# Fitting a nanobody to a clostridial TIGR04540 protein

The surface this nanobody covers is largely helical, a stretch of greasy side chains bordered by polar residues and loops. It belongs to the target, a TIGR04540 family protein from Clostridium.

Target sequence: MNTYYKNQNDLGIALNFIIDNYWNNNITEKEMIEKINLIIQNNKEKILTKEGYLTVMVHKCGKKRLELISKILKEVT

Starting nanobody: QVQLVETGGGLVQPGGSLRLSCTASGFTFSDKWMTWYRQAPGKQRELVAVISTDGSSTNYTDSVRGRFTISRDNTKNMVYLQMNSLKPEDTAVYYCNVFLGESWGQGTQVTVSS

Backbone model:
Amino acid sequence: MNTYYKNQNDLGIALNFIIDNYWNNNITEKEMIEKINLIIQNNKEKILTKEGYLTVMVHKCGKKRLELISKILKEVT
Amino acid sequence: QVQLVETGGGLVQPGGSLRLSCTASGFTFSDKWMTWYRQAPGKQRELVAVISTDGSSTNYTDSVRGRFTISRDNTKNMVYLQMNSLKPEDTAVYYCNVFLGESWGQGTQVTVSS
């Protein structure tokens, strides 16, 4: 499973592509959640700190996409 | 038994163009998002482009946006990368893959040099 990304630019491209395809009805919510979870679990330290999202991720993904990601991460409980 | 075969690389002058091809087998190609990656000597592999199942959605890393175009032909199980306005920094081995896939082909070498 190639879900490990070496840099935040690649992470941003991948996360944005997943979410944008969900918003455009090209994938289901289930497919989006599965893909987002795989990427986040393998790359947490590049995306998040104790204080929130890293600044580069805010610039790459934007507020709306990160809000959706946050909701997905809470619902995995 | 995913198999990916990249072709179309070569030596080209700055400002030139190349078209890469990827033949895919061992999975239902039309159900998968496809990606191109590249790896320059001594560097980590980086994502270049991604395309949705029917080709209606694409994205690119910033350094190639406007110069590279990803496309696919689901009747031939092929994905392509049209590379225009090539620069020395585009020199790398280029790989295709399924989005989030773990199987890799041999790649195809692109060298941009005067």
């Amino acid at each position: 499973m190639n879900t490990y990304y070496k840099n935040q630019n690649d992470l941003g491209i991948a996360l944005n592509f997943i979410i944008d395809n969900y918003w455009n009805n090209n994938i289901t919510e289930k497919e989006m959640i599965e893909k987002i979870n795989l990427i986040i679990q393998n790359n947490k330290e590049k995306i998040l700190t104790k204080e929130g999202y890293l600044t580069v991720m805010v610039h790459k993904c934007g507020k709306k996409r990160l809000e959706l990601i946050s909701k997905i991460l809470k619902e995995v409980t | 038994q995913v198999q990916l075969v990249e072709t179309g690389g070569g030596l080209v002058q700055p400002g030139g163009s190349l078209r890469l091809s990827c033949t895919a087998s061992g999975f239902t190609f039309s159900d998968k998002w496809m990606t191109w990656y590249r790896q320059a000597p001594g560097k980590q592999r980086e994502l270049v482009a991604v395309i949705s199942t029917d080709g209606s959605s694409t994205n690119y890393t910033d350094s190639v946006r406007g110069r590279f175009t990803i496309s696919r032909d689901n009747t031939k199980n092929m994905v392509y990368l049209q590379m225009n306005s090539l620069k020395p920094e585009d020199t790398a081995v280029y790989y295709c893959n399924v989005f989030l896939g773990e199987s890799w082909g041999q790649g195809t070498q692109v060298t941009v040099s005067s």

Residues are numbered sequentially along each chain, with no antibody scheme. Every structure and binding change here comes from computation, not from lab measurement.

At the start, the binder's Trp33 in CDR1 and Val50, Ser57 and Asn59 in CDR2 gather around the target's Phe17. From CDR3, Phe99 covers the target's Ala14 and Ile18, and Leu100 reaches its Thr3, Tyr5, Lys35 and Ile39. Each round mutates the best binder so far, called the reference, and is compared with it.

## Round 1: Ile51→Tyr/Gly101→Leu

The Ile51→Tyr/Gly101→Leu binder is predicted to grip the target about as tightly as the reference, though in a different pose. In CDR2, Ile51 only grazes the target's Phe17, and tyrosine finds no lasting partner. In CDR3, Gly101's backbone hydrogen bond to the target's Asn2 gives way to a faint contact between leucine and the target's Glu29. Neither mutation is kept.

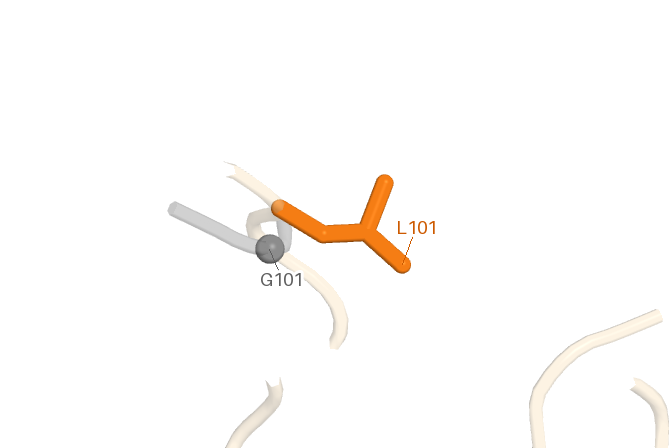
Gly101→Leu with the old binder overlaid on the new pose, old residue gray and new orange; target residues, blue in these close-ups, are too distant to appear. These views use one predicted model apiece and draw its polar contacts as dashes; the description keeps to bonds found in a majority of the models.

## Round 2: Ser52→Leu

It would seem that Ser52→Leu leaves predicted affinity higher. Serine at this CDR2 position hardly reaches the target's Phe17 and Asn21, whereas leucine rests against both and against Asn26. Its larger nonpolar side chain probably covers surface that serine leaves open.

Elsewhere, the binder's Phe99 picks up the target's Lys35, and Leu100 trades Thr3 for Leu38. Trp33 loses touch with the target's Asn21, and Gly101 loses its hydrogen bond. This design becomes the reference.

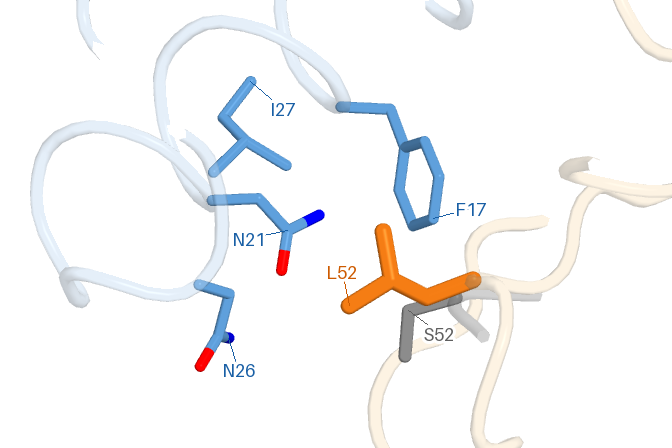
Ser52→Leu beside the target's Phe17, Asn21, Asn26 and Ile27.

## Round 3: Gly101→Pro

With Gly101→Pro, predicted binding deteriorates sharply, and the binder can no longer be placed reliably. Gly101 has no stable target contact in the reference, so lost contacts do not explain this. Proline restricts the backbone and removes its amide hydrogen, which may distort CDR3 beside the contacting Phe99 and Leu100. Glycine stays.

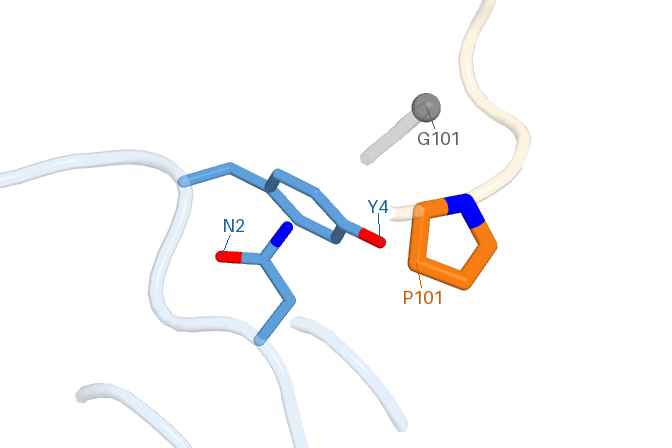
Gly101→Pro overlaid on the reference pose, near the target's Asn2 and Tyr4.

## Round 4: Thr58→Ile

The Thr58→Ile form is expected to hold the target far less tightly, with no dependable pose. Thr58 in CDR2 only brushes the target's Phe17, which offers little explanation. A bulkier, wholly nonpolar side chain might disturb its binder neighbors Ser57 and Asn59, which both lean on that ring. The mutation is dropped.

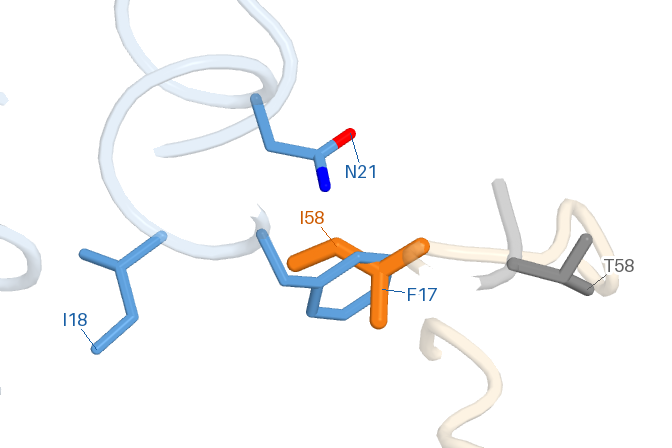
Thr58→Ile overlaid on the reference pose, with the target's Phe17, Ile18 and Asn21.

## Round 5: Phe99→Ser

Phe99→Ser appears to leave computed affinity much lower, and the pose becomes uncertain. The binder's phenylalanine lies against the target's Ala14, Ile18 and Lys35. A broad ring suits such hydrocarbon surfaces, which include the stem of a lysine, and a small polar serine presumably leaves them uncovered. Phe99 stays.

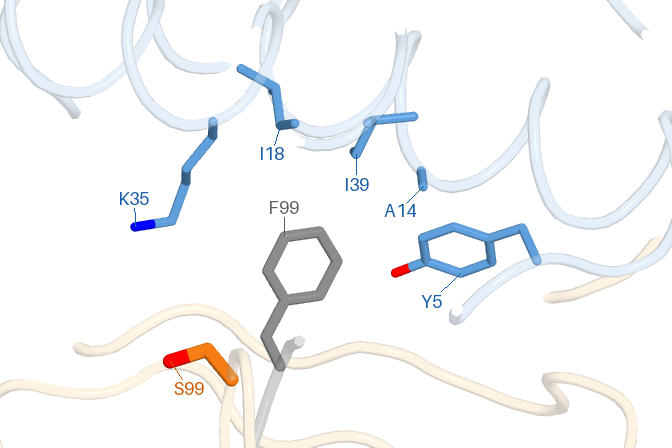
Phe99→Ser overlaid on the reference pose, among the target's Tyr5, Ala14, Ile18, Lys35 and Ile39.

## Round 6: Val50→Leu

Modelled binding falls far below the reference with Val50→Leu, and no convincing complex emerges. The binder's Val50 sits against the target's Phe17. Leucine is also hydrophobic, but it is longer and branches one carbon farther from the backbone, a shape that may fit poorly beside the ring. The reference is unchanged.

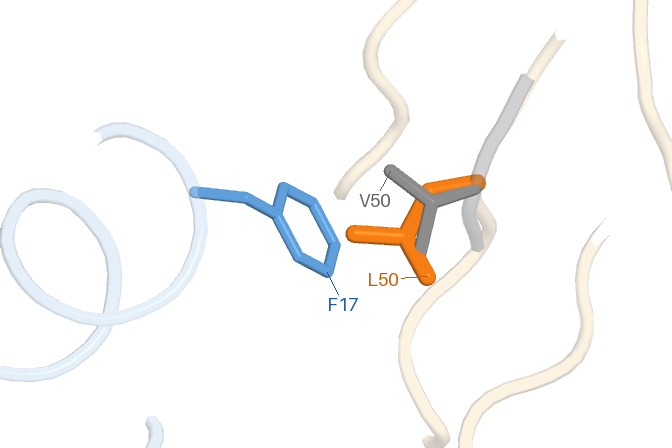
Val50→Leu overlaid on the reference pose, next to the target's Phe17.

## Round 7: Val50→Ile/Ile51→Thr

The Val50→Ile/Ile51→Thr binder is predicted to grip more tightly. Its contacts at these positions look unchanged: residue 50 presses against the target's Phe17, and residue 51 skims it. Unlike leucine, isoleucine keeps valine's branch at the first side-chain carbon while adding a carbon, which could make for a snugger fit. This round cannot divide the credit between the mutations, and both enter the reference.

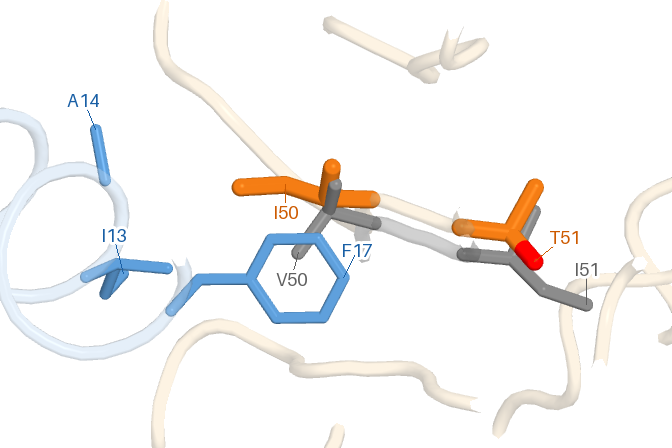
Val50→Ile/Ile51→Thr with the target's Ile13, Ala14 and Phe17.

## Round 8: Trp33→Phe/Thr58→Tyr

It would seem that Trp33→Phe/Thr58→Tyr leaves predicted affinity far lower, with no trustworthy pose. In the reference, Trp33 spans the target's Phe17, Ile18, Ile27 and Lys35 and hydrogen-bonds to its Glu31. Phenylalanine is smaller and lacks the ring NH for that bond. However, tyrosine adds bulk at binder position 58, on the fringe of the target's Phe17, where isoleucine already fared badly. Either could be responsible, and both are discarded.

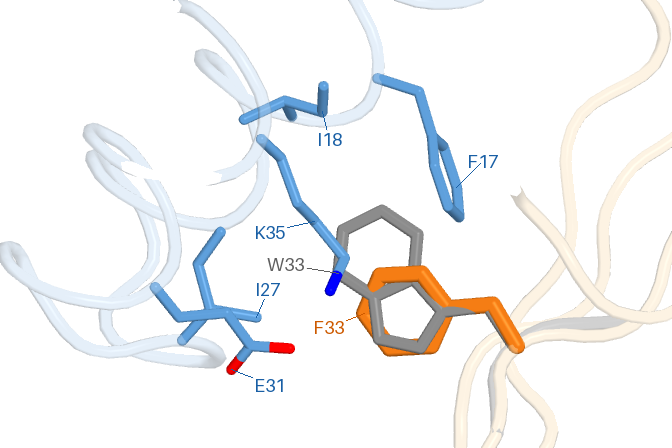
Trp33→Phe overlaid on the reference pose, with the target's Phe17, Ile18, Ile27, Glu31 and Lys35.

## Round 9: Leu100→Ile

With Leu100→Ile, computed binding weakens relative to the reference. Both side chains meet the target's Leu38 and Ile39, and the binder's Phe99 even gains a contact with Ile39, so the contacts do not account for the decline. Branching close to the backbone may be awkward at this point in CDR3. Leucine is retained.

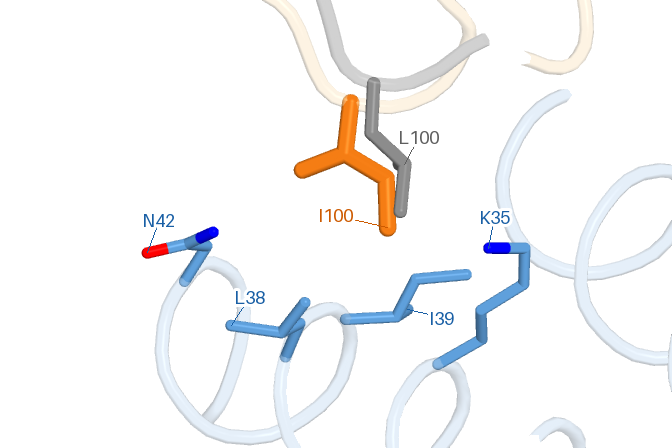
Leu100→Ile near the target's Lys35, Leu38, Ile39 and Asn42.

## Round 10: Leu52→Ser/Ser57→Gly

The Leu52→Ser/Ser57→Gly form is expected to hold the target much more loosely, and its placement is unreliable. Serine gives up Leu52's reach across the target's Phe17, Asn21 and Asn26. Glycine removes the Ser57 side chain, at a position that touches Phe17 and hydrogen-bonds to Asn21. Round 2 suggests that the first mutation contributes, but the share of the second is unknown. Neither is carried forward.

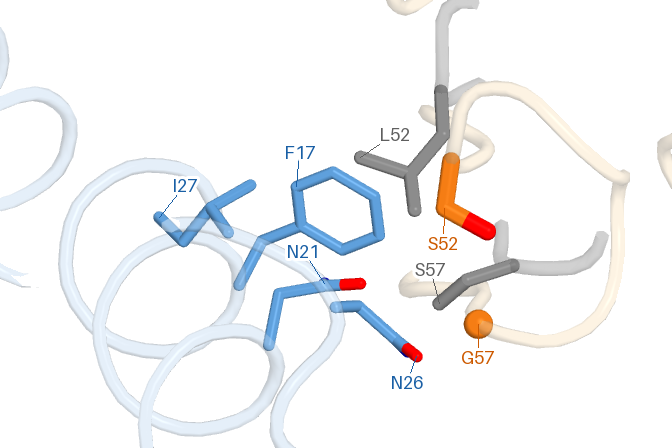
Leu52→Ser/Ser57→Gly with the target's Phe17, Asn21, Asn26 and Ile27.

## Round 11: Phe99→Leu

Phe99→Leu appears to leave modelled affinity much lower, with no well-defined pose. Leucine preserves the nonpolar character of the binder's contact with the target's Ala14, Ile18 and Lys35, yet it fares poorly, as serine did. The site probably needs the size or flat face of the ring as well. Phenylalanine remains.

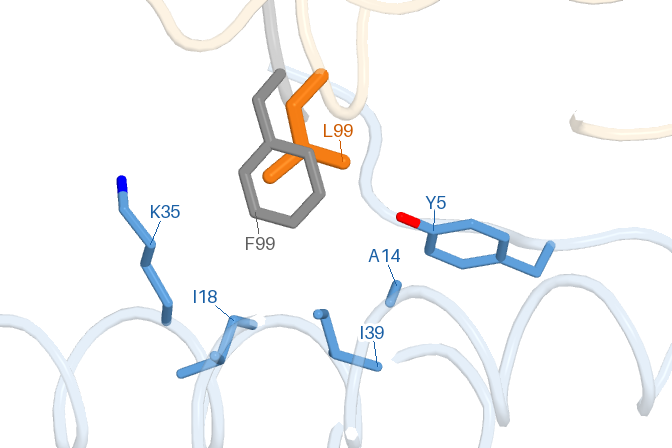
Phe99→Leu among the target's Tyr5, Ala14, Ile18, Lys35 and Ile39.

## Round 12: Ile50→Val/Phe99→Met

Predicted binding drops steeply with Ile50→Val/Phe99→Met, and the arrangement of the complex is left in doubt. Valine trims the side chain facing the target's Phe17, while flexible methionine replaces the rigid ring over its Ala14, Ile18 and Lys35. The earlier results at position 99 make methionine a suspect, though this pair cannot establish that. Both are set aside.

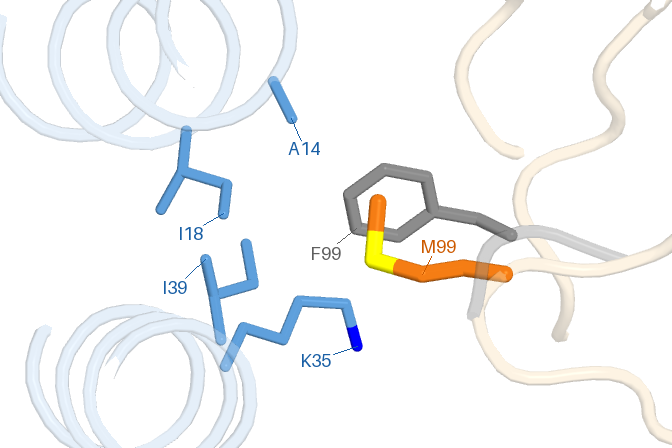
Phe99→Met overlaid on the reference pose, with the target's Ala14, Ile18, Lys35 and Ile39.

## Round 13: Leu100→Pro

The Leu100→Pro binder is predicted to grip far less tightly, and it adopts a different pose. Where leucine meets the target's Leu38 and Ile39, proline ends up against its Ile33 and Glu75. A short side chain locked to the backbone probably cannot supply the reach or loop shape that the original pose needs. The reference stands.

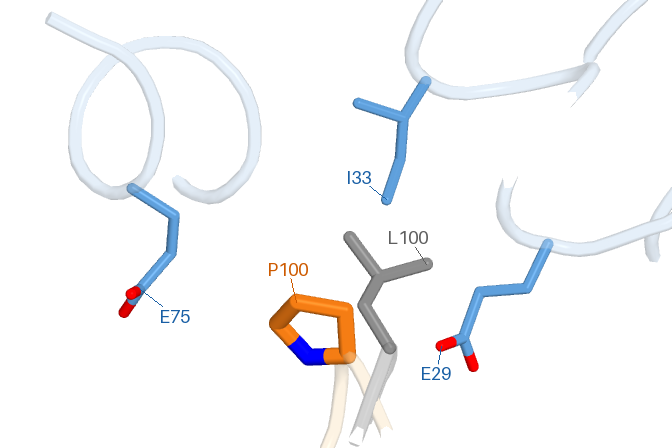
Leu100→Pro with the old binder overlaid on the new pose, near the target's Glu29, Ile33 and Glu75.

## Round 14: Leu100→Met

It would seem that Leu100→Met leaves computed affinity higher. Methionine gives up the target's Leu38, keeps Ile39, and adds Lys35, Met1, Asn2 and Thr3, while its backbone hydrogen-bonds to that of Asn2. The binder's Glu102 also settles against the target's Met1 and hydrogen-bonds to its backbone, although Trp33 loses its bond to the target's Glu31.

A long, unbranched side chain may fit between the target's helix and N-terminal segment better than leucine, isoleucine or proline. This design becomes the reference.

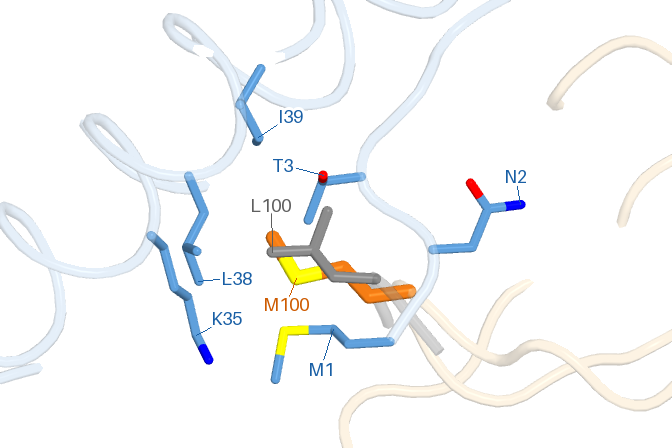
Leu100→Met with the target's Met1, Asn2, Thr3, Lys35, Leu38 and Ile39.

## Round 15: Thr58→Ala

With Thr58→Ala, predicted binding holds roughly steady. Alanine, like threonine, makes only glancing contact with the target's Phe17. The binder's Asn59 gains a hydrogen bond to the backbone of the target's Ile13, while Ser57 slips off Phe17. Threonine's hydroxyl thus looks dispensable, and added bulk is the likelier problem in round 4. With no clear gain, threonine stays.

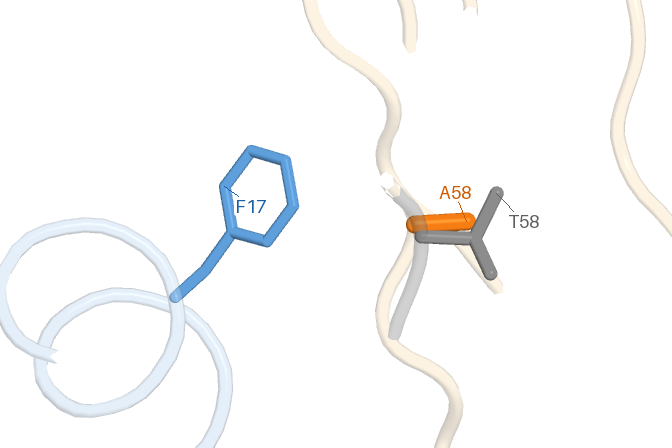
Thr58→Ala beside the target's Phe17.

## Round 16: Ile50→Val

The Ile50→Val form is expected to hold the target less tightly. Both residues touch the target's Phe17, so the difference probably lies in how fully they fill the space beside it. Because Thr51 stays in place, this supports a role for isoleucine in the gain of round 7. The decline is also milder than in round 12, which further implicates Phe99→Met there. Isoleucine is kept.

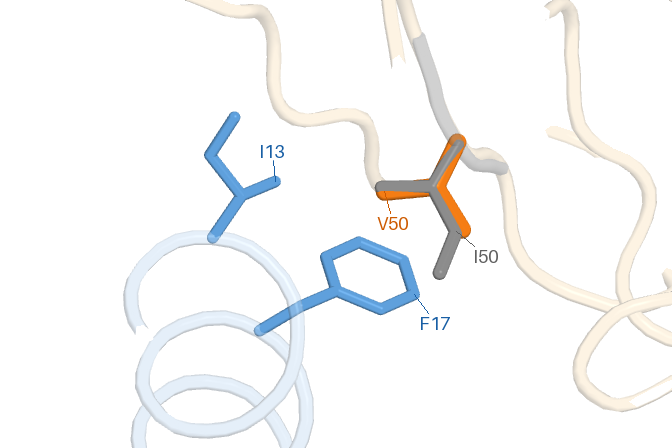
Ile50→Val near the target's Ile13 and Phe17.

## The resulting design and what the target asks for

The best design overall comes from round 14 and carries Val50→Ile/Ile51→Thr/Ser52→Leu/Leu100→Met. It is predicted to bind far better than the starting nanobody, with a confidently modelled interface.

Final nanobody: QVQLVETGGGLVQPGGSLRLSCTASGFTFSDKWMTWYRQAPGKQRELVAITLTDGSSTNYTDSVRGRFTISRDNTKNMVYLQMNSLKPEDTAVYYCNVFMGESWGQGTQVTVSS

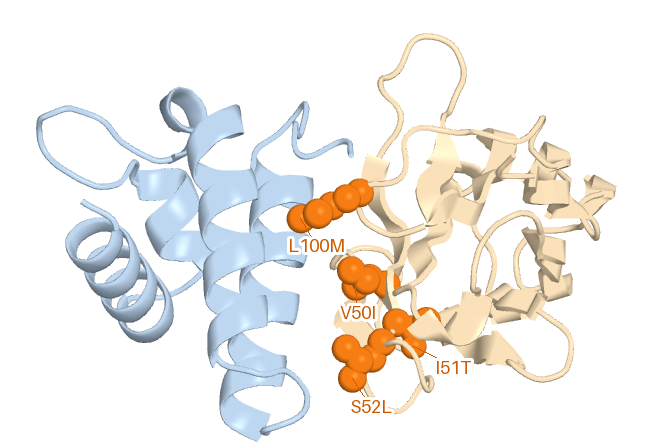
The whole final complex, target pale blue and binder pale orange, with side chains that differ from the start as orange spheres.

The predictions favor a closely fitted, mostly nonpolar shell around the target's Phe17. On the binder, that means isoleucine at 50 and leucine at 52, supported by Trp33, Ser57 and Asn59. Tryptophan's breadth and Ser57's hydrogen bond to the target's Asn21 look useful, although neither is tested alone.

In CDR3, they favor phenylalanine at 99 over the target's Ala14 and Ile18, and flexible methionine at 100 bridging its Lys35, Ile39 and N-terminus, with the binder's Glu102 alongside. The framework contributes too, though its contacts go untested: Gln44 touches the target's Lys6, and Leu47 and Thr61 hydrogen-bond to its Asp10 and Asn9, respectively.

The modelled outcomes argue against giving up the ring at binder position 99, proline at 100 or 101, and extra bulk at 58. Shape appears to matter as much as hydrophobicity, since isoleucine is favored over leucine at 50, while at 100 it does worse than either leucine or methionine.